# Substitutions in a minibinder against a SPOR domain-containing protein

The target is a SPOR domain-containing protein from Bacteroidota.

Target sequence: MRNLNRKKVYLTIILTVFISLIGFTQQKEGIVKIETSAEIDEIIAKKKQFNKSLKKVNGYKIQLFYGNEKNSHKIKEESEALFPDISTKIIFSSPQWKVQVGNYRTRLEADRDLVEIKKEYPGAIVIASEIDIDN

Starting binder sequence: RYLSRRTRRLVKEAMKLLKIIVKLKKKSSKRTQRRTRRKKIRGVRAIRKLYAAVDNRASDREVERLAKKVIRMFKEIIRLLR

Computed backbone of the complex, before any changes:
């Protein structure tokens, strides 16, 4: 049983990597590698420049909680289990700890997710916030 | 101490199992995540009751009962996600 579970864990990790890559290359199981040093260095440099140019834009998040640190971690773990497709962040804004989820360009998009989120977090509210859009 | 050693261990185990469920999301398909959604909702509601019972200083026996329920529910979810 332990060996079977370990194999399933390993296979799941491999599948997760492939699923992430499918978003860039449809119908492929393989990975295109760039093996020249110069090409690799240029790709790294372009990625660093892109990350530096990542801009925060005005948008919306859903705030689940504000309060103490201990409860913020509990809420983050709950939210990640309940809503695995929605990113969750803990933000310290002295002296409060906040739990916020999602990156929404429009209020309407946030309101759609809020319908289900509010069932589990009745105090959840949509807030105006800078969001990350380049993922 | 407010709670017995056994009951504290059960509460810690319940909390650890939730962390495992969070980690397993990367290993399970979206179909499996949808199929376990209702069980995850019930389990999170159960651990919230456990948290509330501890915060309200419920009896050791009541906290033990709630922790065992959470553990049972989370172990079933983990089994389905693996």
């Amino acid at each position: 049983m332990r060996n079977l579970n370990r194999k399933k864990v390993y296979l799941t990790i491999i599948l997760t990597v492939f699923i992430s890559l499918i978003g860039f290359t449809q119908q492929k199981e393989g990975i295109v590698k760039i093996e020249t040093s110069a090409e690799i260095d240029e790709i790294i440099a372009k990625k660093k420049q892109f990350n530096k140019s990542l801009k925060k834009v005005n948008g919306y998040k859903i705030q689940l909680f504000y309060g103490n640190e201990k409860n913020s971690h509990k809420i983050k773990e709950e939210s990640e289990a309940l809503f695995p497709d929605i990113s969750t962040k803990i933000i310290f804004s002295s002296p409060q700890w906040k739990v916020q989820v999602g990156n929404y360009r429009t209020r309407l998009e946030a309101d759609r997710d809020l319908v289900e989120i509010k069932k589990e977090y009745p105090g959840a509210i949509v807030i105006a916030s800078e969001i990350d859009i380049d993922n | 101490r407010y709670l017995s050693r056994r009951t504290r261990r059960l509460v810690k185990e319940a909390m650890k199992l939730l962390k495992i469920i969070v980690k397993l999301k990367k290993k399970s398909s979206k179909r499996t995540q949808r199929r376990t959604r209702r069980k995850k909702i019930r389990g999170v509601r159960a651990i919230r009751k456990l948290y509330a019972a501890v915060d309200n200083r419920a009896s050791d026996r009541e906290v033990e009962r709630l922790a065992k329920k959470v553990i049972r529910m989370f172990k079933e979810i983990i089994r389905l996600l693996r």

All structures and outcomes here are computed rather than measured, with effects on binding inferred by scoring the interfaces of predicted complexes.

## Design 1

Binder R48, in helix 2, forms salt bridges with target E78 and E120. It also lies against target E120 and Y121, hydrogen bonding to the former's backbone and to the latter. What does R48Q do to the starting design?

Prediction: Affinity is expected to fall sharply, and the binder cannot be placed reliably. Glutamine is shorter and neutral, so it probably cannot hold both glutamates. The starting design remains the current lead.

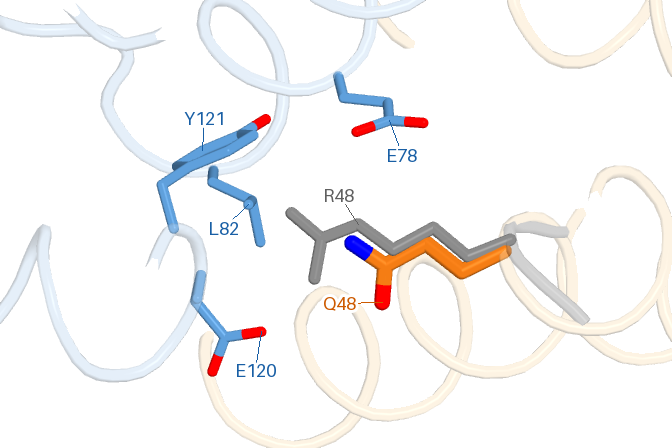
R48Q overlaid on the earlier pose near target E78, L82, E120 and Y121, with the old side chain gray, the new one orange and target residues blue. Each close-up shows one of several predicted models, with close polar atoms joined by dashes; some don't hold up in repeat predictions, and the text doesn't count them.

## Design 2

Binder E13, in helix 1, has no consistent target contact, while Q33, in helix 2, grazes target P84. How do E13K and Q33K fare together?

Prediction: The design is inferior by the score and is set aside. K33 meets target P84 and forms a salt bridge with D85, while K13 finds no lasting partner. The binder also shifts, which may outweigh the new bridge, but this pair cannot show which substitution is responsible.

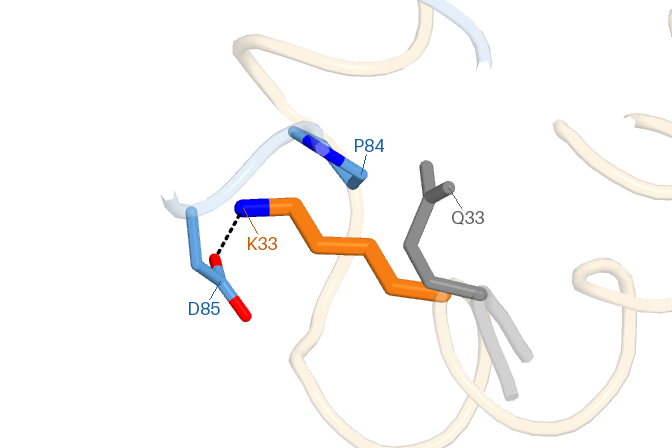
Q33K beside target P84 and D85.

## Design 3

In binder helix 2, V44 rests against target E78 and L82, and Y51 against target K74. What follows from V44R with Y51T?

Prediction: Predicted binding is greatly reduced, and no dependable pose emerges. Arginine may crowd the valine's site, and threonine may be too short to reach target K74, though their effects cannot be separated here.

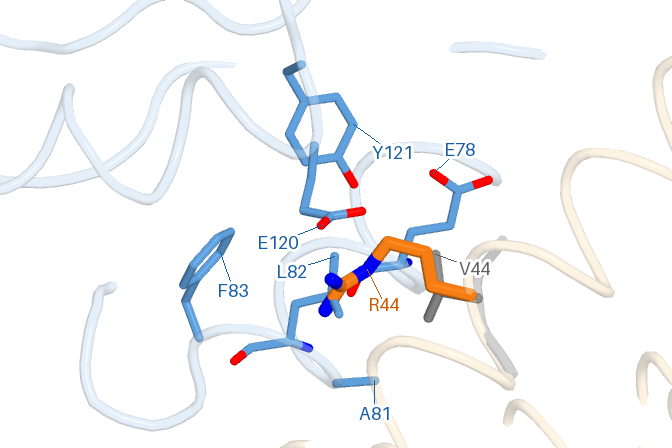
V44R overlaid on the earlier pose near target E78, A81, L82 and Y121.

## Design 4

Binder K40, in helix 2, only brushes target A81, L82 and P84. Does K40R, which keeps the charge, matter?

Prediction: Predicted affinity is higher, and this design becomes the current lead. R40 hydrogen bonds to the backbone of target A81 and lies against P84, while binder K25 gains a hydrogen bond to the backbone of target E80. Arginine's longer reach and additional donors probably suit the carbonyls exposed at the end of the target helix.

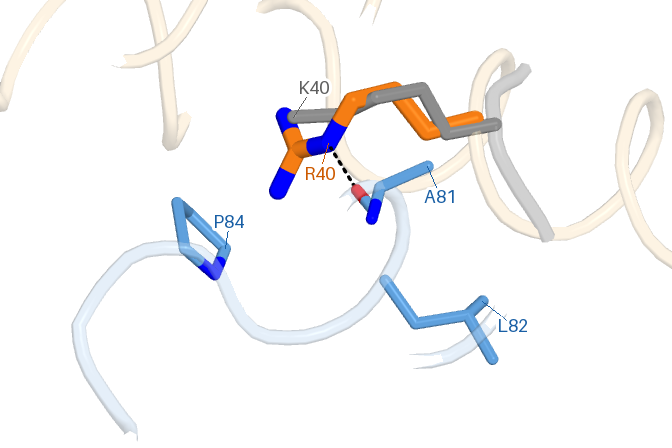
K40R beside target A81, L82 and P84.

## Design 5

Binder R37, in helix 2, forms a salt bridge with target E116, and R48 engages target E78, E120 and Y121. What happens with R37H and R48Y?

Prediction: The pair is expected to hurt badly relative to the current lead, and the binder's placement becomes uncertain. Neither ring offers a dependable positive charge, which this acidic patch seems to favor, but the loss cannot be assigned to just one.

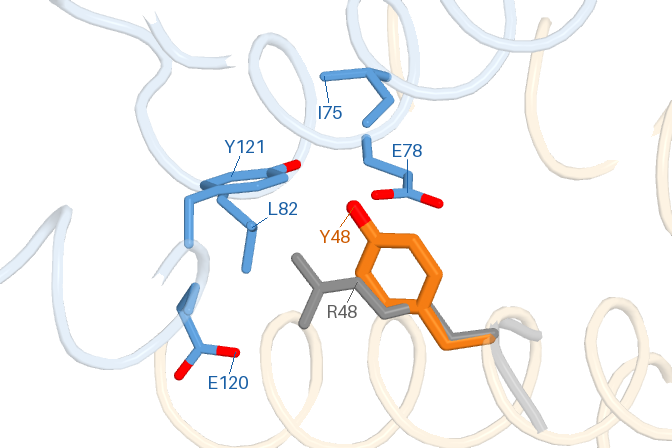
R48Y overlaid on the earlier pose near target I75, E78, L82, E120 and Y121.

## Design 6

In the current lead, binder Q33 lies against P84 in a target loop. What is the effect of Q33H?

Prediction: Predicted binding is essentially unchanged, so Q33 stays. H33 keeps the proline contact and hydrogen bonds to target D85. That gain may be offset elsewhere, as binder V22 leaves target A81 and binder K25 loses its bond to the target E80 backbone.

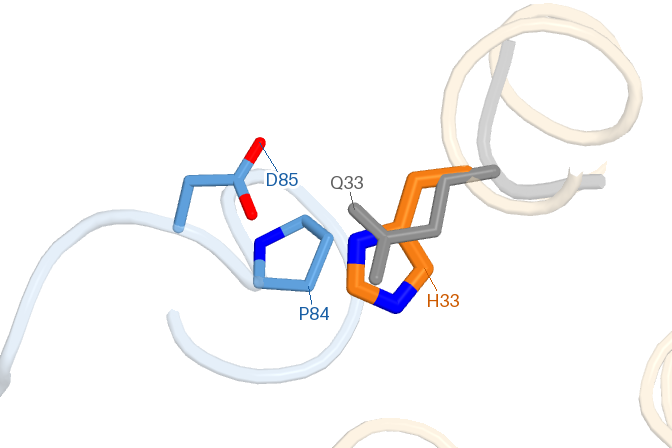
Q33H beside target P84 and D85.

## Design 7

Binder R37 pairs with target E116, and V44 sits against target E78 and L82. How does a design with R37F and V44Q compare?

Prediction: It is far inferior to the current lead by the score, with no trustworthy pose. Phenylalanine cannot form a salt bridge, and glutamine brings a longer, polar side chain to target L82. Either or both could account for the drop.

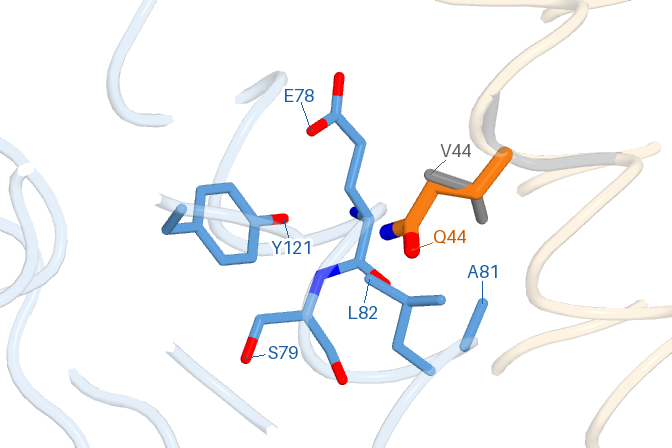
V44Q overlaid on the earlier pose near target E78, S79, A81, L82 and Y121.

## Design 8

What does R37L do alone, placing leucine at the binder position that pairs with target E116?

Prediction: Predicted affinity is much lower. L37 only skims target L82, the salt bridge is gone, and binder R40 loses contact with target P84. The cost may come from putting a nonpolar side chain near an acidic surface, with little new packing to compensate.

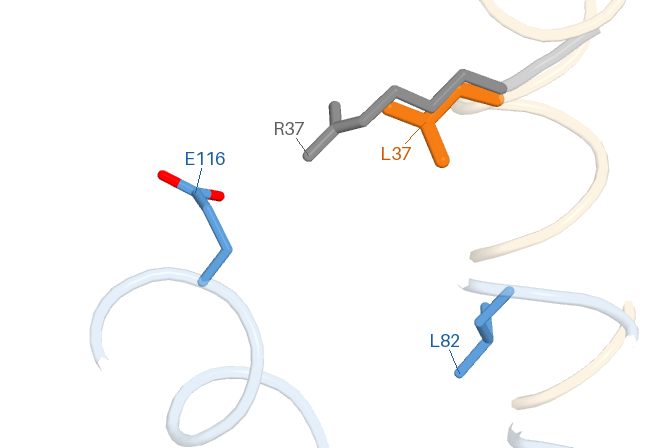
R37L beside target L82 and E116.

## Design 9

Binder V22, in helix 1, contacts target E77, E80 and A81, while R48 bridges target E78 and E120 and bonds to Y121. What comes of V22N with R48V?

Prediction: These substitutions are expected to reduce affinity greatly, and the complex cannot be modelled with confidence. Valine has neither arginine's charge nor its hydrogen bond donors. Given design 1, losing R48 could be explanation enough, so the effect of V22N remains unknown.

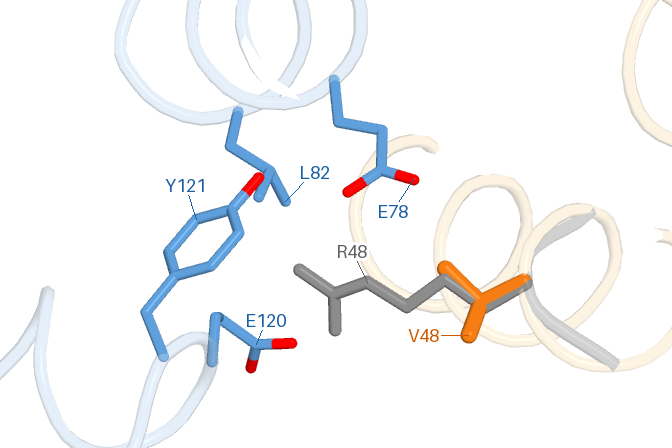
R48V overlaid on the earlier pose near target E78, L82, E120 and Y121.

## Design 10

Binder V44 touches target E78 and L82. How does the single substitution V44Y fare?

Prediction: Modelled binding is much weaker, and the binder finds no convincing position. The site probably fits a compact nonpolar side chain and lacks room for tyrosine. That reading also agrees with the paired designs containing V44R and V44Q.

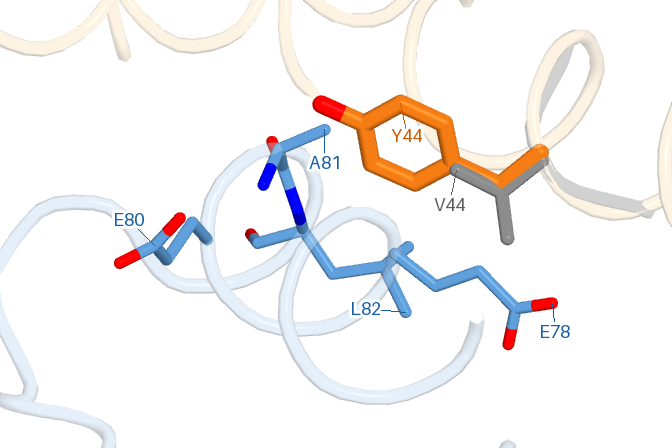
V44Y overlaid on the earlier pose near target E78, E80, A81 and L82.

## Design 11

Binder Y51 lies along target K74. What is the effect of Y51F, which keeps the ring and removes the hydroxyl?

Prediction: Predicted affinity is far lower, and the pose is unreliable. The hydroxyl may suit these charged surroundings, but Y51 shows no hydrogen bond to the target, so the contacts do not explain a loss this large.

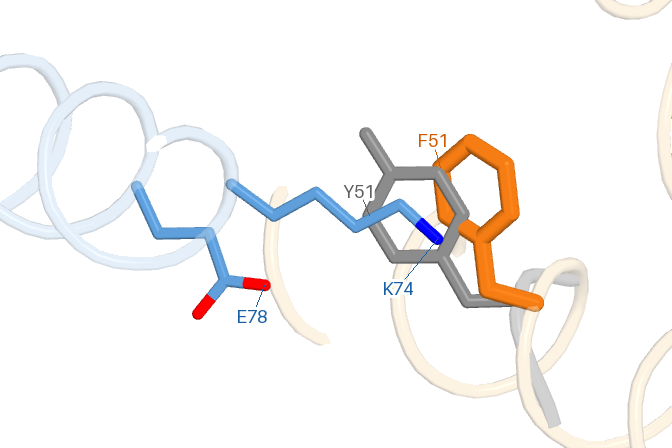
Y51F overlaid on the earlier pose near target K74 and E78.

## Design 12

Binder R1, at the N-terminus, has no regular target partner. K25, in helix 1, touches target E80 and P84 and hydrogen bonds to the E80 backbone. What do R1S and K25A do together?

Prediction: The design is superior by the score and becomes the current lead, carrying both substitutions along with K40R. S1 has no stable contact, and A25 still touches target P84. Binder K26 now lies against target E80 and P84 and forms a salt bridge with E80. The smaller alanine may make room for its neighbor, though neither substitution is tested alone.

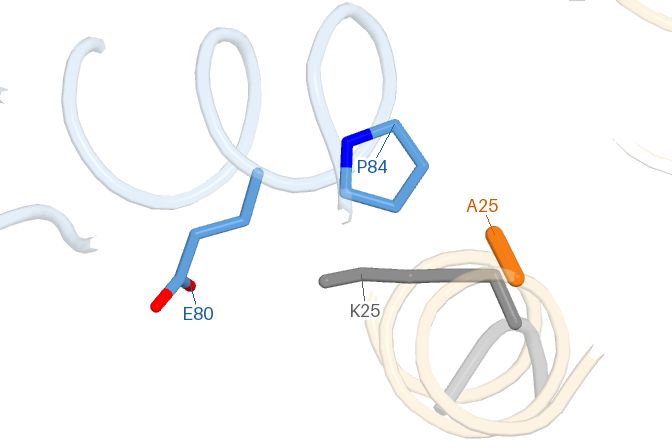
K25A beside target E80 and P84.

## Design 13

Binder T36, in helix 2, and binder L80, in helix 3, make no sustained contact with the target. What results from T36V and L80D?

Prediction: The design is about level with the current lead by the score and is not adopted. Neither new residue engages the target, which probably explains the tie, although binder R40 loses a hydrogen bond that it makes to the target L82 backbone in the current lead.

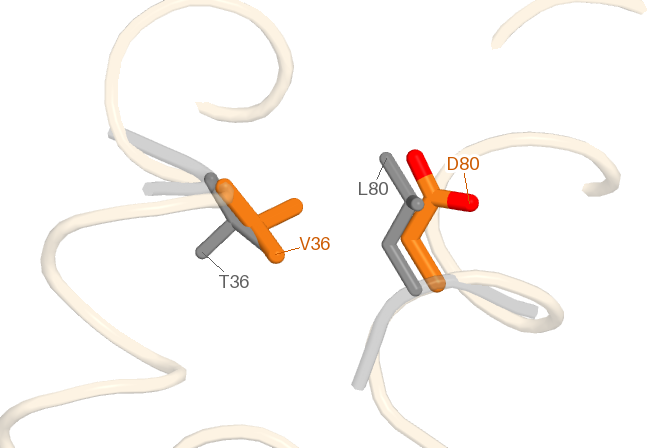
T36V and L80D in the binder, with no target residue close enough to draw.

## Design 14

Binder Q33 now touches target P84 and hydrogen bonds to D85. What does Q33K do alone?

Prediction: Predicted affinity is about the same, and Q33 is retained. K33 contacts both target residues and forms a salt bridge with D85, but binder K30 loses its own bridge to that aspartate. One lysine seems simply to replace another. This points toward E13K as the problem in design 2, although the background there differs.

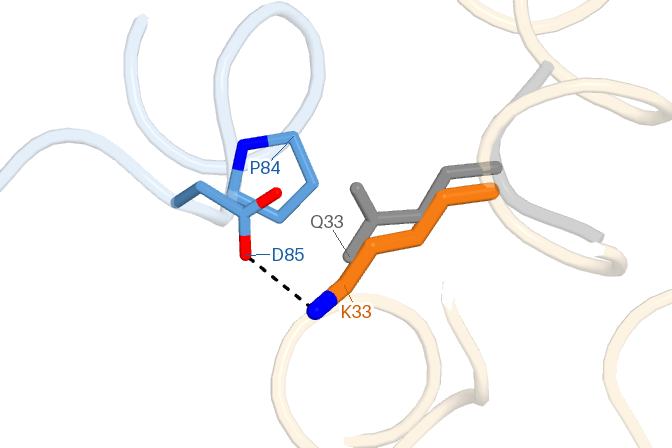
Q33K beside target P84 and D85.

## Design 15

Binder L18, in helix 1, rests against target E77. How does L18K, which offers that glutamate an opposite charge, compare?

Prediction: Predicted binding is reduced, so L18 stays. K18 does form a salt bridge with target E77, but binder K30 loses its bridge to target D85, and binder R48 loses both its packing and its hydrogen bond with target Y121. Leucine's nonpolar contact may seat the binder in a way that supports these other interactions.

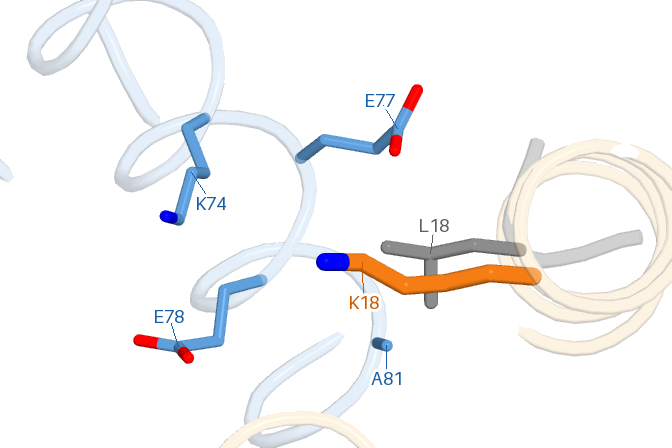
L18K beside target K74, E77, E78 and A81.

## Design 16

Binder A25 touches target P84, and R37 pairs with target E116. What is expected of A25L with R37N?

Prediction: Computed binding hardly changes, and the current lead stands. L25 reaches target A81 as well as P84, N37 only grazes target L82, and binder K26 loses its contacts with target E80 and P84. Unlike in design 8, losing the E116 bridge is tolerated. Polar asparagine may suit the site better than leucine, or L25 may compensate.

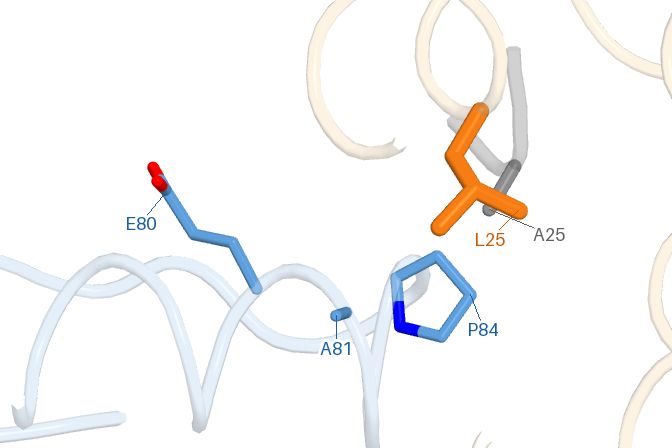
A25L beside target E80, A81 and P84.

## Design 17

Binder Q33 contacts target P84 and D85, whereas E62, in helix 3, has no persistent target contact. Do Q33K and E62V alter the picture?

Prediction: The pair is expected to be roughly neutral, and neither substitution is kept. V62 does not engage the target. K33 again takes over the target D85 salt bridge from binder K30, probably an even trade, and binder K26 loses contact with target P84.

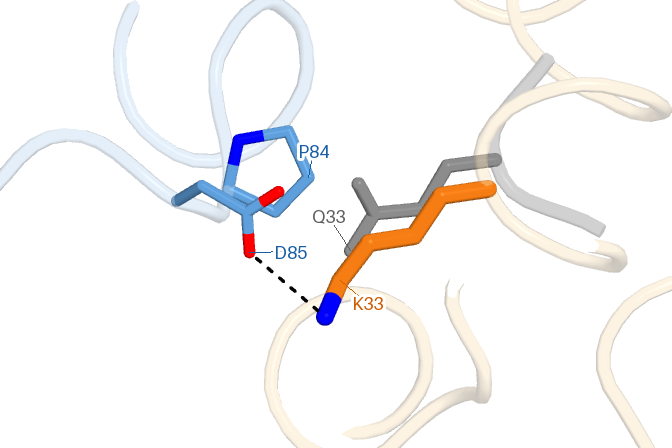
Q33K beside target P84 and D85.

## Design 18

Binder V22 sits against target E77, E80 and A81. What does V22F do?

Prediction: Predicted binding is practically unchanged, so V22 stays. F22 lies against target E80 and P84, and binder L18 gains contact with target A81, but binder K26 loses its E80 salt bridge and its packing. The gains and losses appear to cancel.

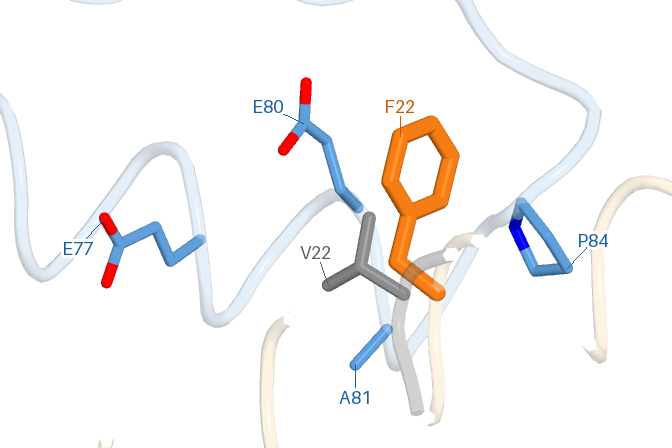
V22F beside target E77, E80, A81 and P84.

## What this target wants from a binder

The best design in the series is design 12, which carries R1S, K25A and K40R and is far superior to the start by the score.

Final binder sequence: SYLSRRTRRLVKEAMKLLKIIVKLAKKSSKRTQRRTRRKRIRGVRAIRKLYAAVDNRASDREVERLAKKVIRMFKEIIRLLR

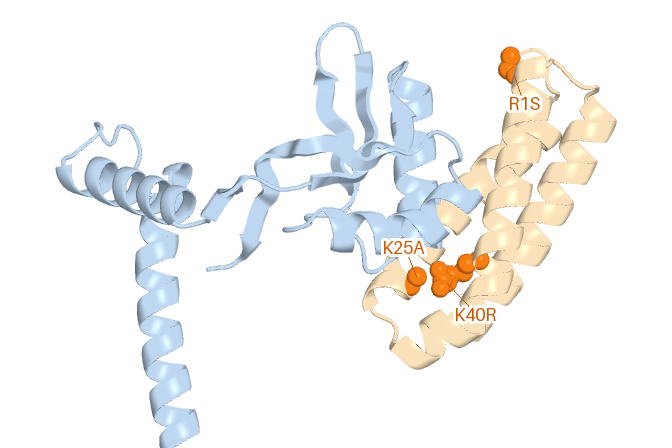
The whole final complex, with the target pale blue, the binder pale orange and side chains that differ from the start as orange spheres.

The predictions favor a positively charged binder face against this largely acidic site. In helix 2, they favor arginine at 48 for target E78, E120 and Y121, and arginine over lysine at 40 for the backbone of target A81 and L82. Position 44 is best left as a compact valine and 51 as tyrosine. Binder R37 pairs with target E116, although asparagine is tolerated there alongside A25L. Binder I41, R45 and D55 meet target L82, E120 and K70, respectively, but are not varied.

In helix 1, the predictions favor leucine over lysine at 18, against target E77, which binder K19 already pairs with. Position 22 accepts valine or phenylalanine. Alanine at 25, tested with R1S, may free binder K26 to reach target E80.

The changes to avoid are replacing binder R48, enlarging V44, removing the Y51 hydroxyl and making position 37 nonpolar. New salt bridges that come at the expense of existing contacts, as at binder positions 18 and 33, bring no predicted gain.